Side-chain recognition between a nanobody and a DUF7035 protein

The starting design is a 112-residue nanobody modelled against a DUF7035 domain-containing protein from Shewanella ulleungensis.

Target sequence: MLKLFNYLLLLFCISFDSIADDLTPPVLEGFEITTKNVDVSESSQQVTVLLTITDESSVQPPNVVAKSVLNDSSTGFGVVRLISGDNINGTWEVKLTVPKGATAGEWRVSLFPLTDIAGNSTSFGPGVQFDNSFFVGSNSSDLD

Starting nanobody: EVQLVESGGGLVQAGGSLRLSCVASGIISSIIMAAWYRQPPGNERDWVATIFKETTAYADSVKGRFTVSRDNAKNTLYLQMNSLEPEDTATYYCWDGFDYIWGQGTLVTVSS

Residues are numbered sequentially along each chain, not by an antibody scheme. The binder's CDR1 lies beside the target's Lys67 and Asp72, and its CDR2 covers a nonpolar patch formed by Val65, Phe77 and Phe112. CDR3 crosses the target strands bearing Lys67, Arg108 and Ser110, while framework residues meet the stretch from Pro113 to Pro126. All structures and binding changes described here are computed, not measured. Each round alters the parent sequence, the best design up to that point, and is judged against it.

The first round makes the swap I32K in CDR1, where the binder's Ile32 rests against the target's Lys67 and Asp72. Predicted affinity worsens. The variant has no reliable placement, so its contacts are unknown. Lysine could pair with the aspartate, but repulsion from the target's Lys67 may outweigh that. The swap is dropped.

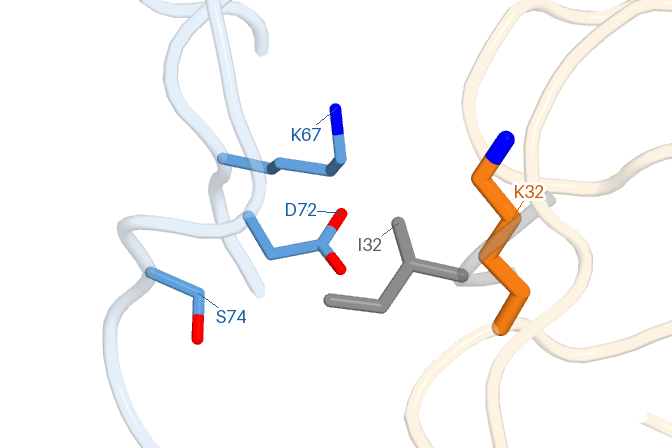
I32K near the target's Lys67, Asp72 and Ser74, with the old side chain gray, the new one orange and target residues blue. Each close-up shows one of several predicted models, with close polar atoms joined by dashes; only those that persist from model to model count as bonds in the text.

Next comes F98I+Y100L in CDR3. The binder's Phe98 lies across the target's Val65, Ala66, Lys67, Arg108 and Ser110, and its Tyr100 touches the target's Phe130. The modelled complex binds less tightly than that of the parent sequence, which stays. No clear pose emerges. Both swaps trade a flat ring for a smaller branched chain, and either could cost contact area.

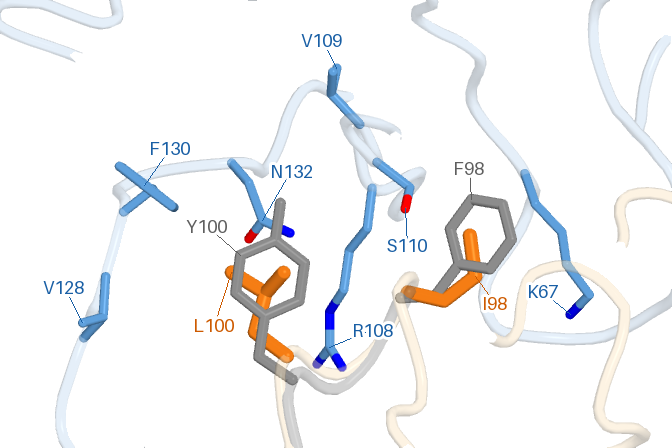
F98I+Y100L with the target's Lys67, Arg108, Ser110 and Phe130.

M33F+Y100E changes the binder's Met33, a CDR1 residue touching the target's Phe112, and again replaces the tyrosine beside the target's Phe130. Carrying both, the binder is improved in predicted binding and becomes the parent sequence. Its Phe33 reaches the target's Val65, Ser110, Leu111 and Phe112. Its Glu100 lies against the target's Gly125 and Gly127 and hydrogen-bonds to the backbone of Gly127 and Val128, in a short helical turn where exposed amides would suit a carboxylate. These gains apparently outweigh the binder's Trp95 and Trp102 losing the target's Phe124, though neither swap can be credited alone.

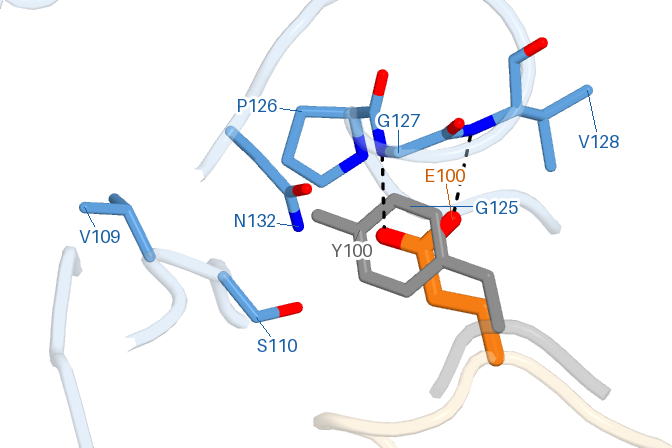
Y100E with the target's Gly125, Pro126, Gly127 and Val128.

E100G removes the binder side chain that meets this helical turn. The variant is predicted to be looser than the parent sequence and is set aside. Gly100 keeps no steady contact, and a new one between the binder's Thr55 and the target's Phe112 does not compensate. The glutamate's hydrogen bonds probably matter, although glycine may also make CDR3 more mobile.

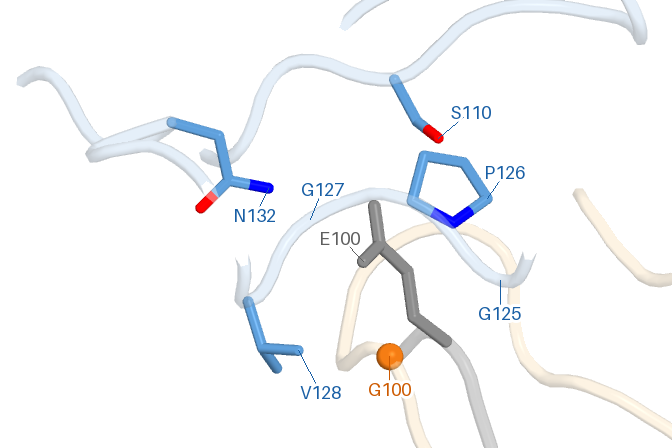
E100G with the target's Gly125, Gly127 and Val128.

F52E+K53R alters CDR2, where the binder's Phe52 sits among the target's Val65, Phe77 and Phe112 and its Lys53 hydrogen-bonds to the target's Ser74. With this pair, the binder is expected to hold the target far less firmly, and the parent sequence stands. No dependable pose is found. Burying a carboxylate in a nonpolar patch is the likelier cost, but the arginine may contribute.

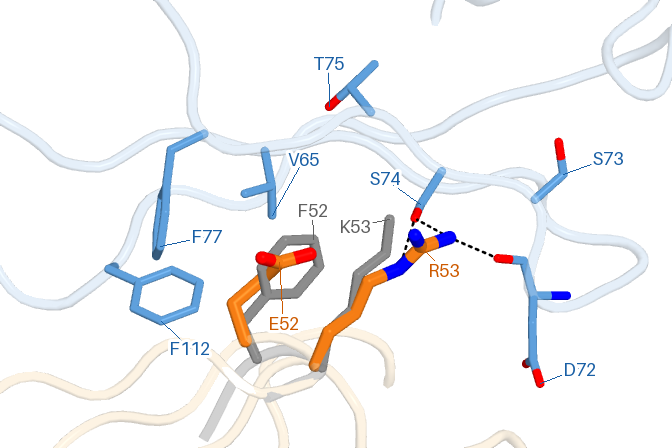
F52E+K53R with the target's Val65, Ser74, Phe77 and Phe112.

F98Y adds a hydroxyl to the binder ring that spans the target's strands between Lys67 and Arg108. The calculation suggests much poorer binding, and the swap is discarded. The variant cannot be placed with confidence. Since only a hydroxyl differs, the site may lack room at the ring's tip, or a partner for a polar group there.

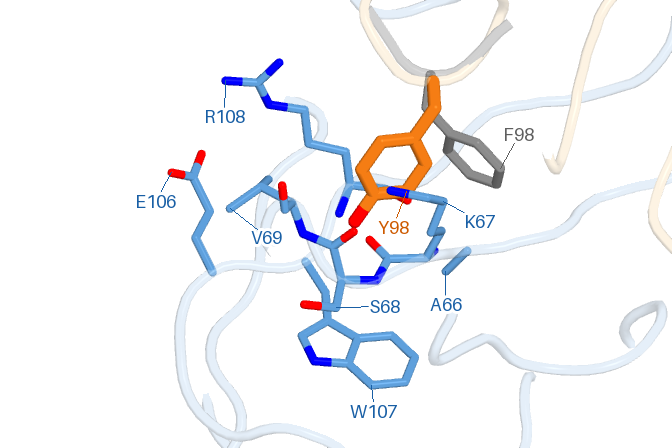
F98Y laid onto the earlier pose, near the target's Ala66, Lys67 and Arg108.

F98L puts an aliphatic side chain in place of the same binder ring, with its contacts from the target's Val65 to Ser110. Predicted affinity worsens sharply, so phenylalanine stays. Again the pose is unresolved. Hydrophobicity alone seems insufficient: a flat face can lie along lysine and arginine side chains in a way leucine cannot.

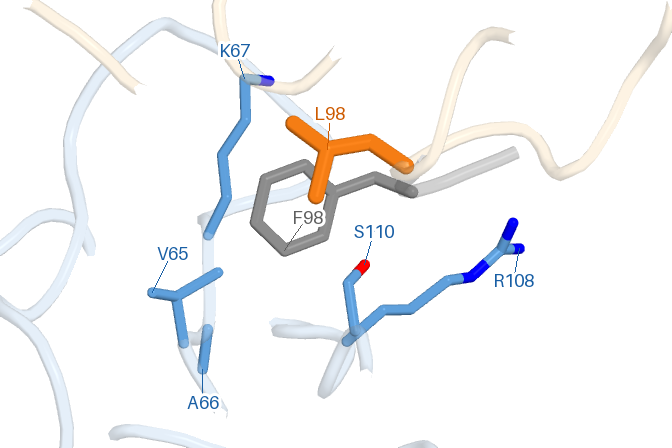
F98L with the target's Val65, Ala66, Lys67, Arg108 and Ser110.

T50F+F52N changes the binder's Thr50, which touches the target's Phe112, and its Phe52 in the adjoining nonpolar patch. The complex is computed to bind far less tightly than that of the parent sequence, and the pair is dropped. With no trustworthy pose, the cause is open. Asparagine may cover the patch poorly, and a ring at binder position 50 may crowd the target.

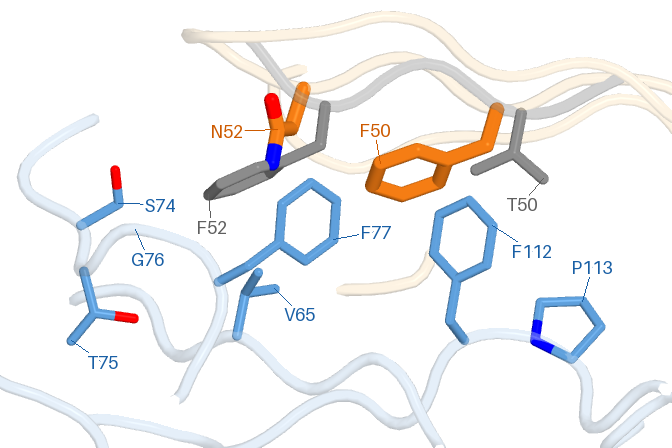
T50F+F52N with the target's Val65, Phe77, Phe112 and Pro113.

F33L revisits CDR1, where the binder's Phe33 touches the target's Val65, Ser110, Leu111 and Phe112. Carrying leucine, the binder is improved in modelled binding, and this becomes the parent sequence. Leu33 touches only the target's Ser110 and Phe112, while the binder's Thr50 gains the target's Pro113. The smaller side chain may let its neighbors settle closer, so a wider reach need not mean a better fit.

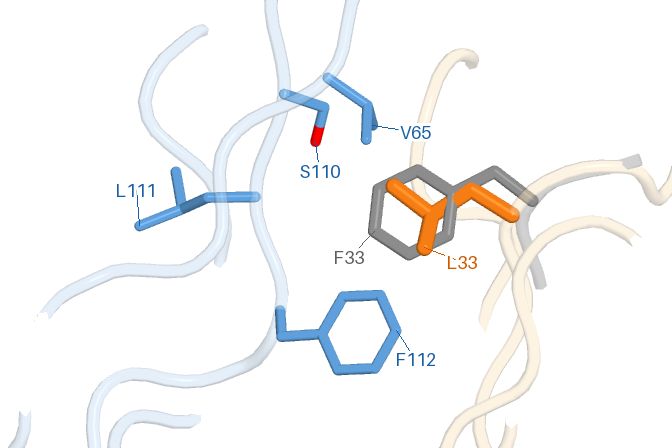
F33L with the target's Val65, Ser110, Leu111 and Phe112.

S30R+F52L replaces the binder's Ser30, which hydrogen-bonds to the target's Asp72, and its Phe52, which meets the target's Val65, Phe77 and Phe112. The prediction is a much looser complex, and the parent sequence is retained. The binding geometry is uncertain. Arginine may be too long to reproduce serine's bond despite its complementary charge, and leucine may underfill the patch.

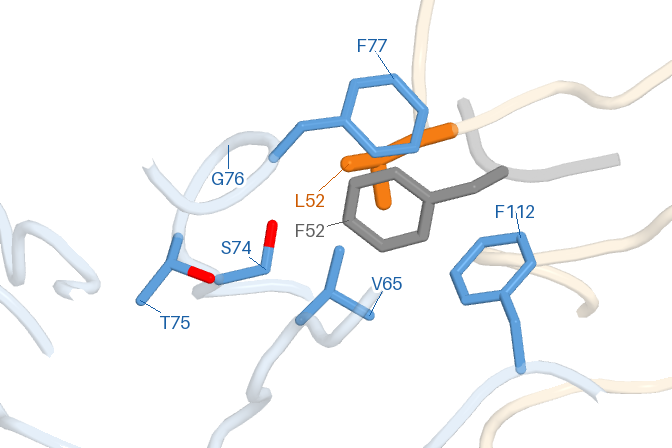
F52L with the target's Val65, Phe77 and Phe112.

S29F+I31L changes two CDR1 residues of the binder that have no steady target contact. With them, the binder is predicted to hold the target far less firmly, and neither is kept. The pose shifts. The binder's Phe29 stays unengaged, while the backbone of its Leu31 bonds to the target's Ser74. Its Leu33, Trp47 and Phe52 gain contacts, but its Tyr37 loses the target's Pro113, Thr122 and Ser123. Residues outside the interface may thus govern how the whole binder sits.

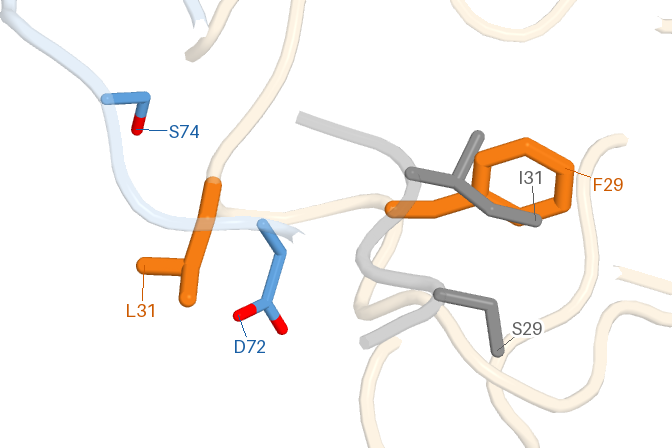
S29F+I31L near the target's Asp72 and Ser74, with the old binder laid onto the new pose.

F98W+E100Q alters the binder's ring across the target's strands and its glutamate at the target's Gly127 and Val128. The calculation suggests much poorer binding, leaving the parent sequence in place. No convincing pose results. Tryptophan may be too bulky, and neutral glutamine may bond more weakly to the backbone, but their effects cannot be separated.

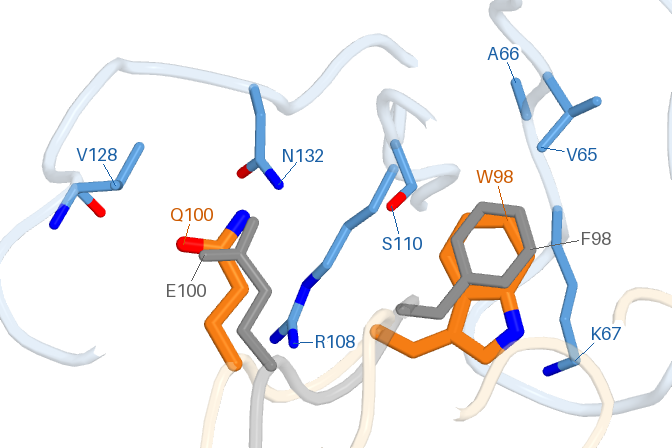
F98W+E100Q with the target's Lys67, Arg108, Ser110 and Val128.

I32L+T55V changes the binder's Ile32, against the target's Lys67 and Asp72, and its Thr55, against the target's Phe77. Predicted affinity improves, and both swaps enter the parent sequence. Leu32 keeps only the lysine contact, and Val55 keeps the phenylalanine. The binder's Ser29 now hydrogen-bonds to the target's Lys67 and Asp72 and touches Asn71. Leucine may let CDR1 reseat, while valine offers the aromatic ring a methyl in place of a hydroxyl. Either or both could account for the gain.

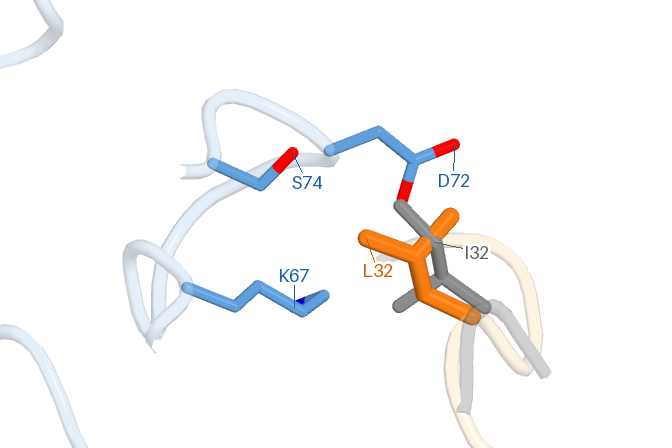
I32L with the target's Lys67, Asp72 and Ser74.

L33F+F52L exchanges two binder side chains that both touch the target's Phe112, with Phe52 also meeting Val65 and Phe77. The modelled complex binds far less tightly than that of the parent sequence, which stands. Phe33 reaches the target's Val65, Ser110 and Phe112, but Leu52 loses Phe112. The binder's Thr50, Ala57 and Trp95 also lose contacts, with the target's Pro113, Phe112 and Gly125 respectively. Ring placement seems to matter more than overall composition, consistent with the earlier preference for leucine at binder position 33.

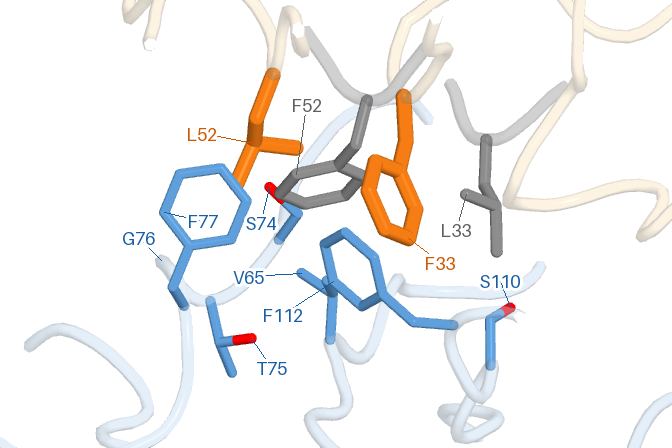
L33F+F52L with the target's Val65, Phe77, Ser110 and Phe112.

K53G removes the binder's CDR2 lysine, which hydrogen-bonds to the target's Ser74. Carrying glycine, the binder is greatly impaired in predicted binding, so lysine remains. Gly53 has no lasting contact. The binder's Asp99 gains a salt bridge to the target's Arg108, but its Tyr37 loses a hydrogen bond to the target's Thr122, its Trp47 loses Thr115 and its Trp95 loses Gly125. Such distant losses suggest that the lysine helps steady the whole pose.

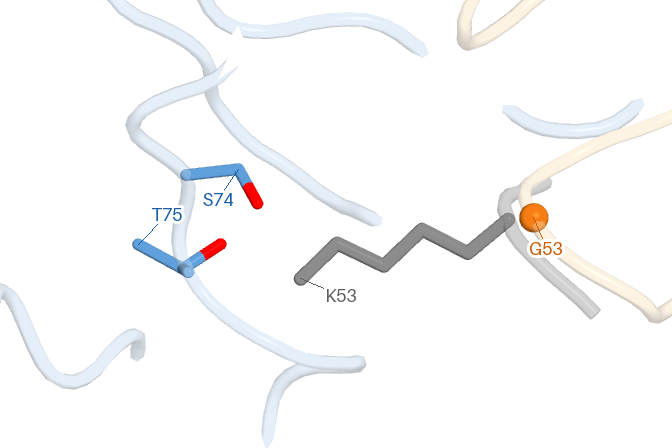
K53G with the target's Ser74 and Thr75.

T50R+F98P replaces the binder's Thr50, against the target's Phe112 and Pro113, and its Phe98, across the target's strands. The variant is predicted to be much looser than the parent sequence and is not carried forward. Its placement is unreliable. Arginine brings bulk and charge to a nonpolar spot, while proline removes the aromatic face and constrains CDR3, so either could be responsible.

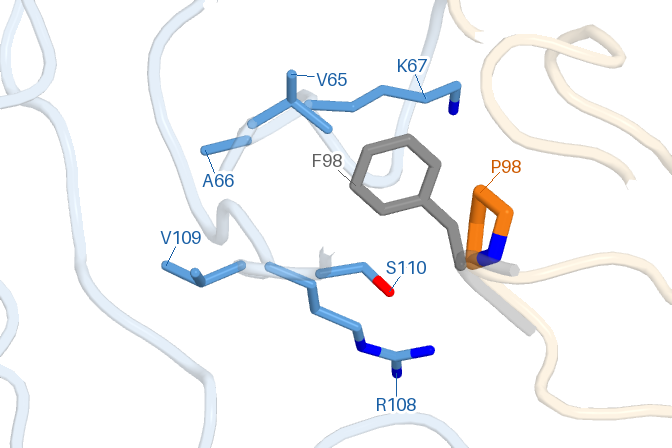
F98P laid onto the earlier pose, with the target's Val65, Lys67, Arg108 and Ser110.

S29R+L33R changes the binder's Ser29, bonded to the target's Lys67 and Asp72, and its Leu33, beside the target's Phe112. With both arginines, the binder is expected to hold the target far less firmly, and the parent sequence stays. No settled pose is obtained. One new charge may be repelled by the target's Lys67, and the other may be buried without a partner.

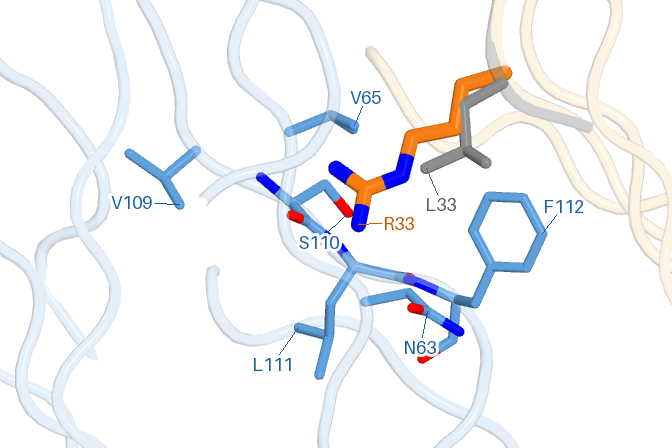
L33R laid onto the earlier pose, with the target's Val65, Ser110 and Phe112.

S30P+F98Y alters the binder's Ser30, whose side chain and backbone both bond to the target's Asp72, and its Phe98 between the target's Lys67 and Arg108. The calculation suggests much poorer binding, and the pair is dropped. The pose is again indeterminate. Proline lacks both a hydroxyl and a backbone amide hydrogen, but F98Y alone already gave a large predicted loss, so proline's share is unknown.

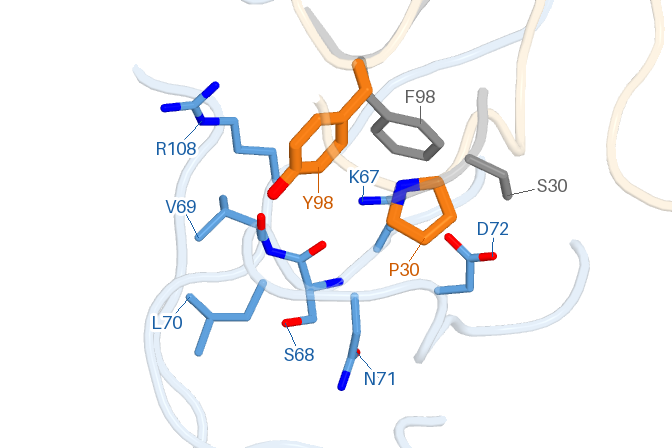
S30P+F98Y laid onto the earlier pose, with the target's Lys67, Asn71, Asp72 and Arg108.

The best design overall is the one formed by the I32L+T55V round, which differs from the start by I32L+M33L+T55V+Y100E. It is predicted to bind far better than the starting nanobody, with moderate confidence in the modelled interface.

Final nanobody: EVQLVESGGGLVQAGGSLRLSCVASGIISSILLAAWYRQPPGNERDWVATIFKEVTAYADSVKGRFTVSRDNAKNTLYLQMNSLEPEDTATYYCWDGFDEIWGQGTLVTVSS

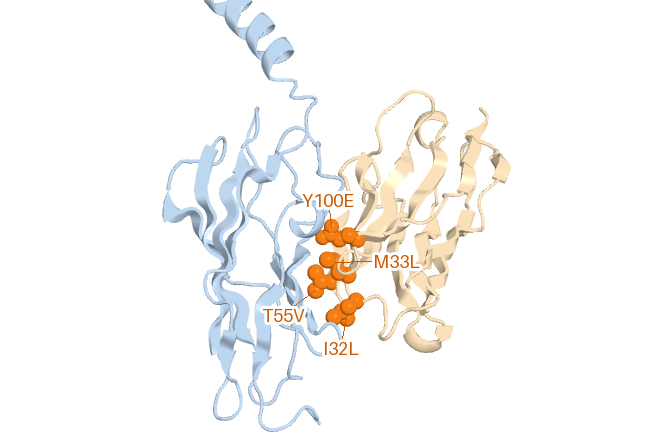
The whole final complex, with the target pale blue, the binder pale orange and side chains that differ from the start as orange spheres.

Against this target, the predictions favor phenylalanine at binder position 98, across the strands bearing the target's Lys67 and Arg108, where even tyrosine or leucine fares badly. They also favor phenylalanine at binder position 52, over the target's Val65, Phe77 and Phe112, although its replacements were only tried in pairs. Around that patch, modest side chains suit the binder: leucine at 33, threonine at 50 and valine at 55, the last adopted together with leucine at 32.

At the edges, the predictions favor well-placed hydrogen bonds. The binder's Ser29 and Ser30 engage the target's Lys67 and Asp72 loop region, its Lys53 meets the target's Ser74, and its Glu100 meets the backbone of the target's Gly127 and Val128. The framework residues Tyr37 and Trp47, never swapped, support the contact from the target's Pro113 to Ser123. The changes to avoid, on these predictions, are polar or charged groups in the nonpolar patch, added positive charge or bulk at the CDR1 edge, and glycine in place of the side chains at binder positions 53 and 100.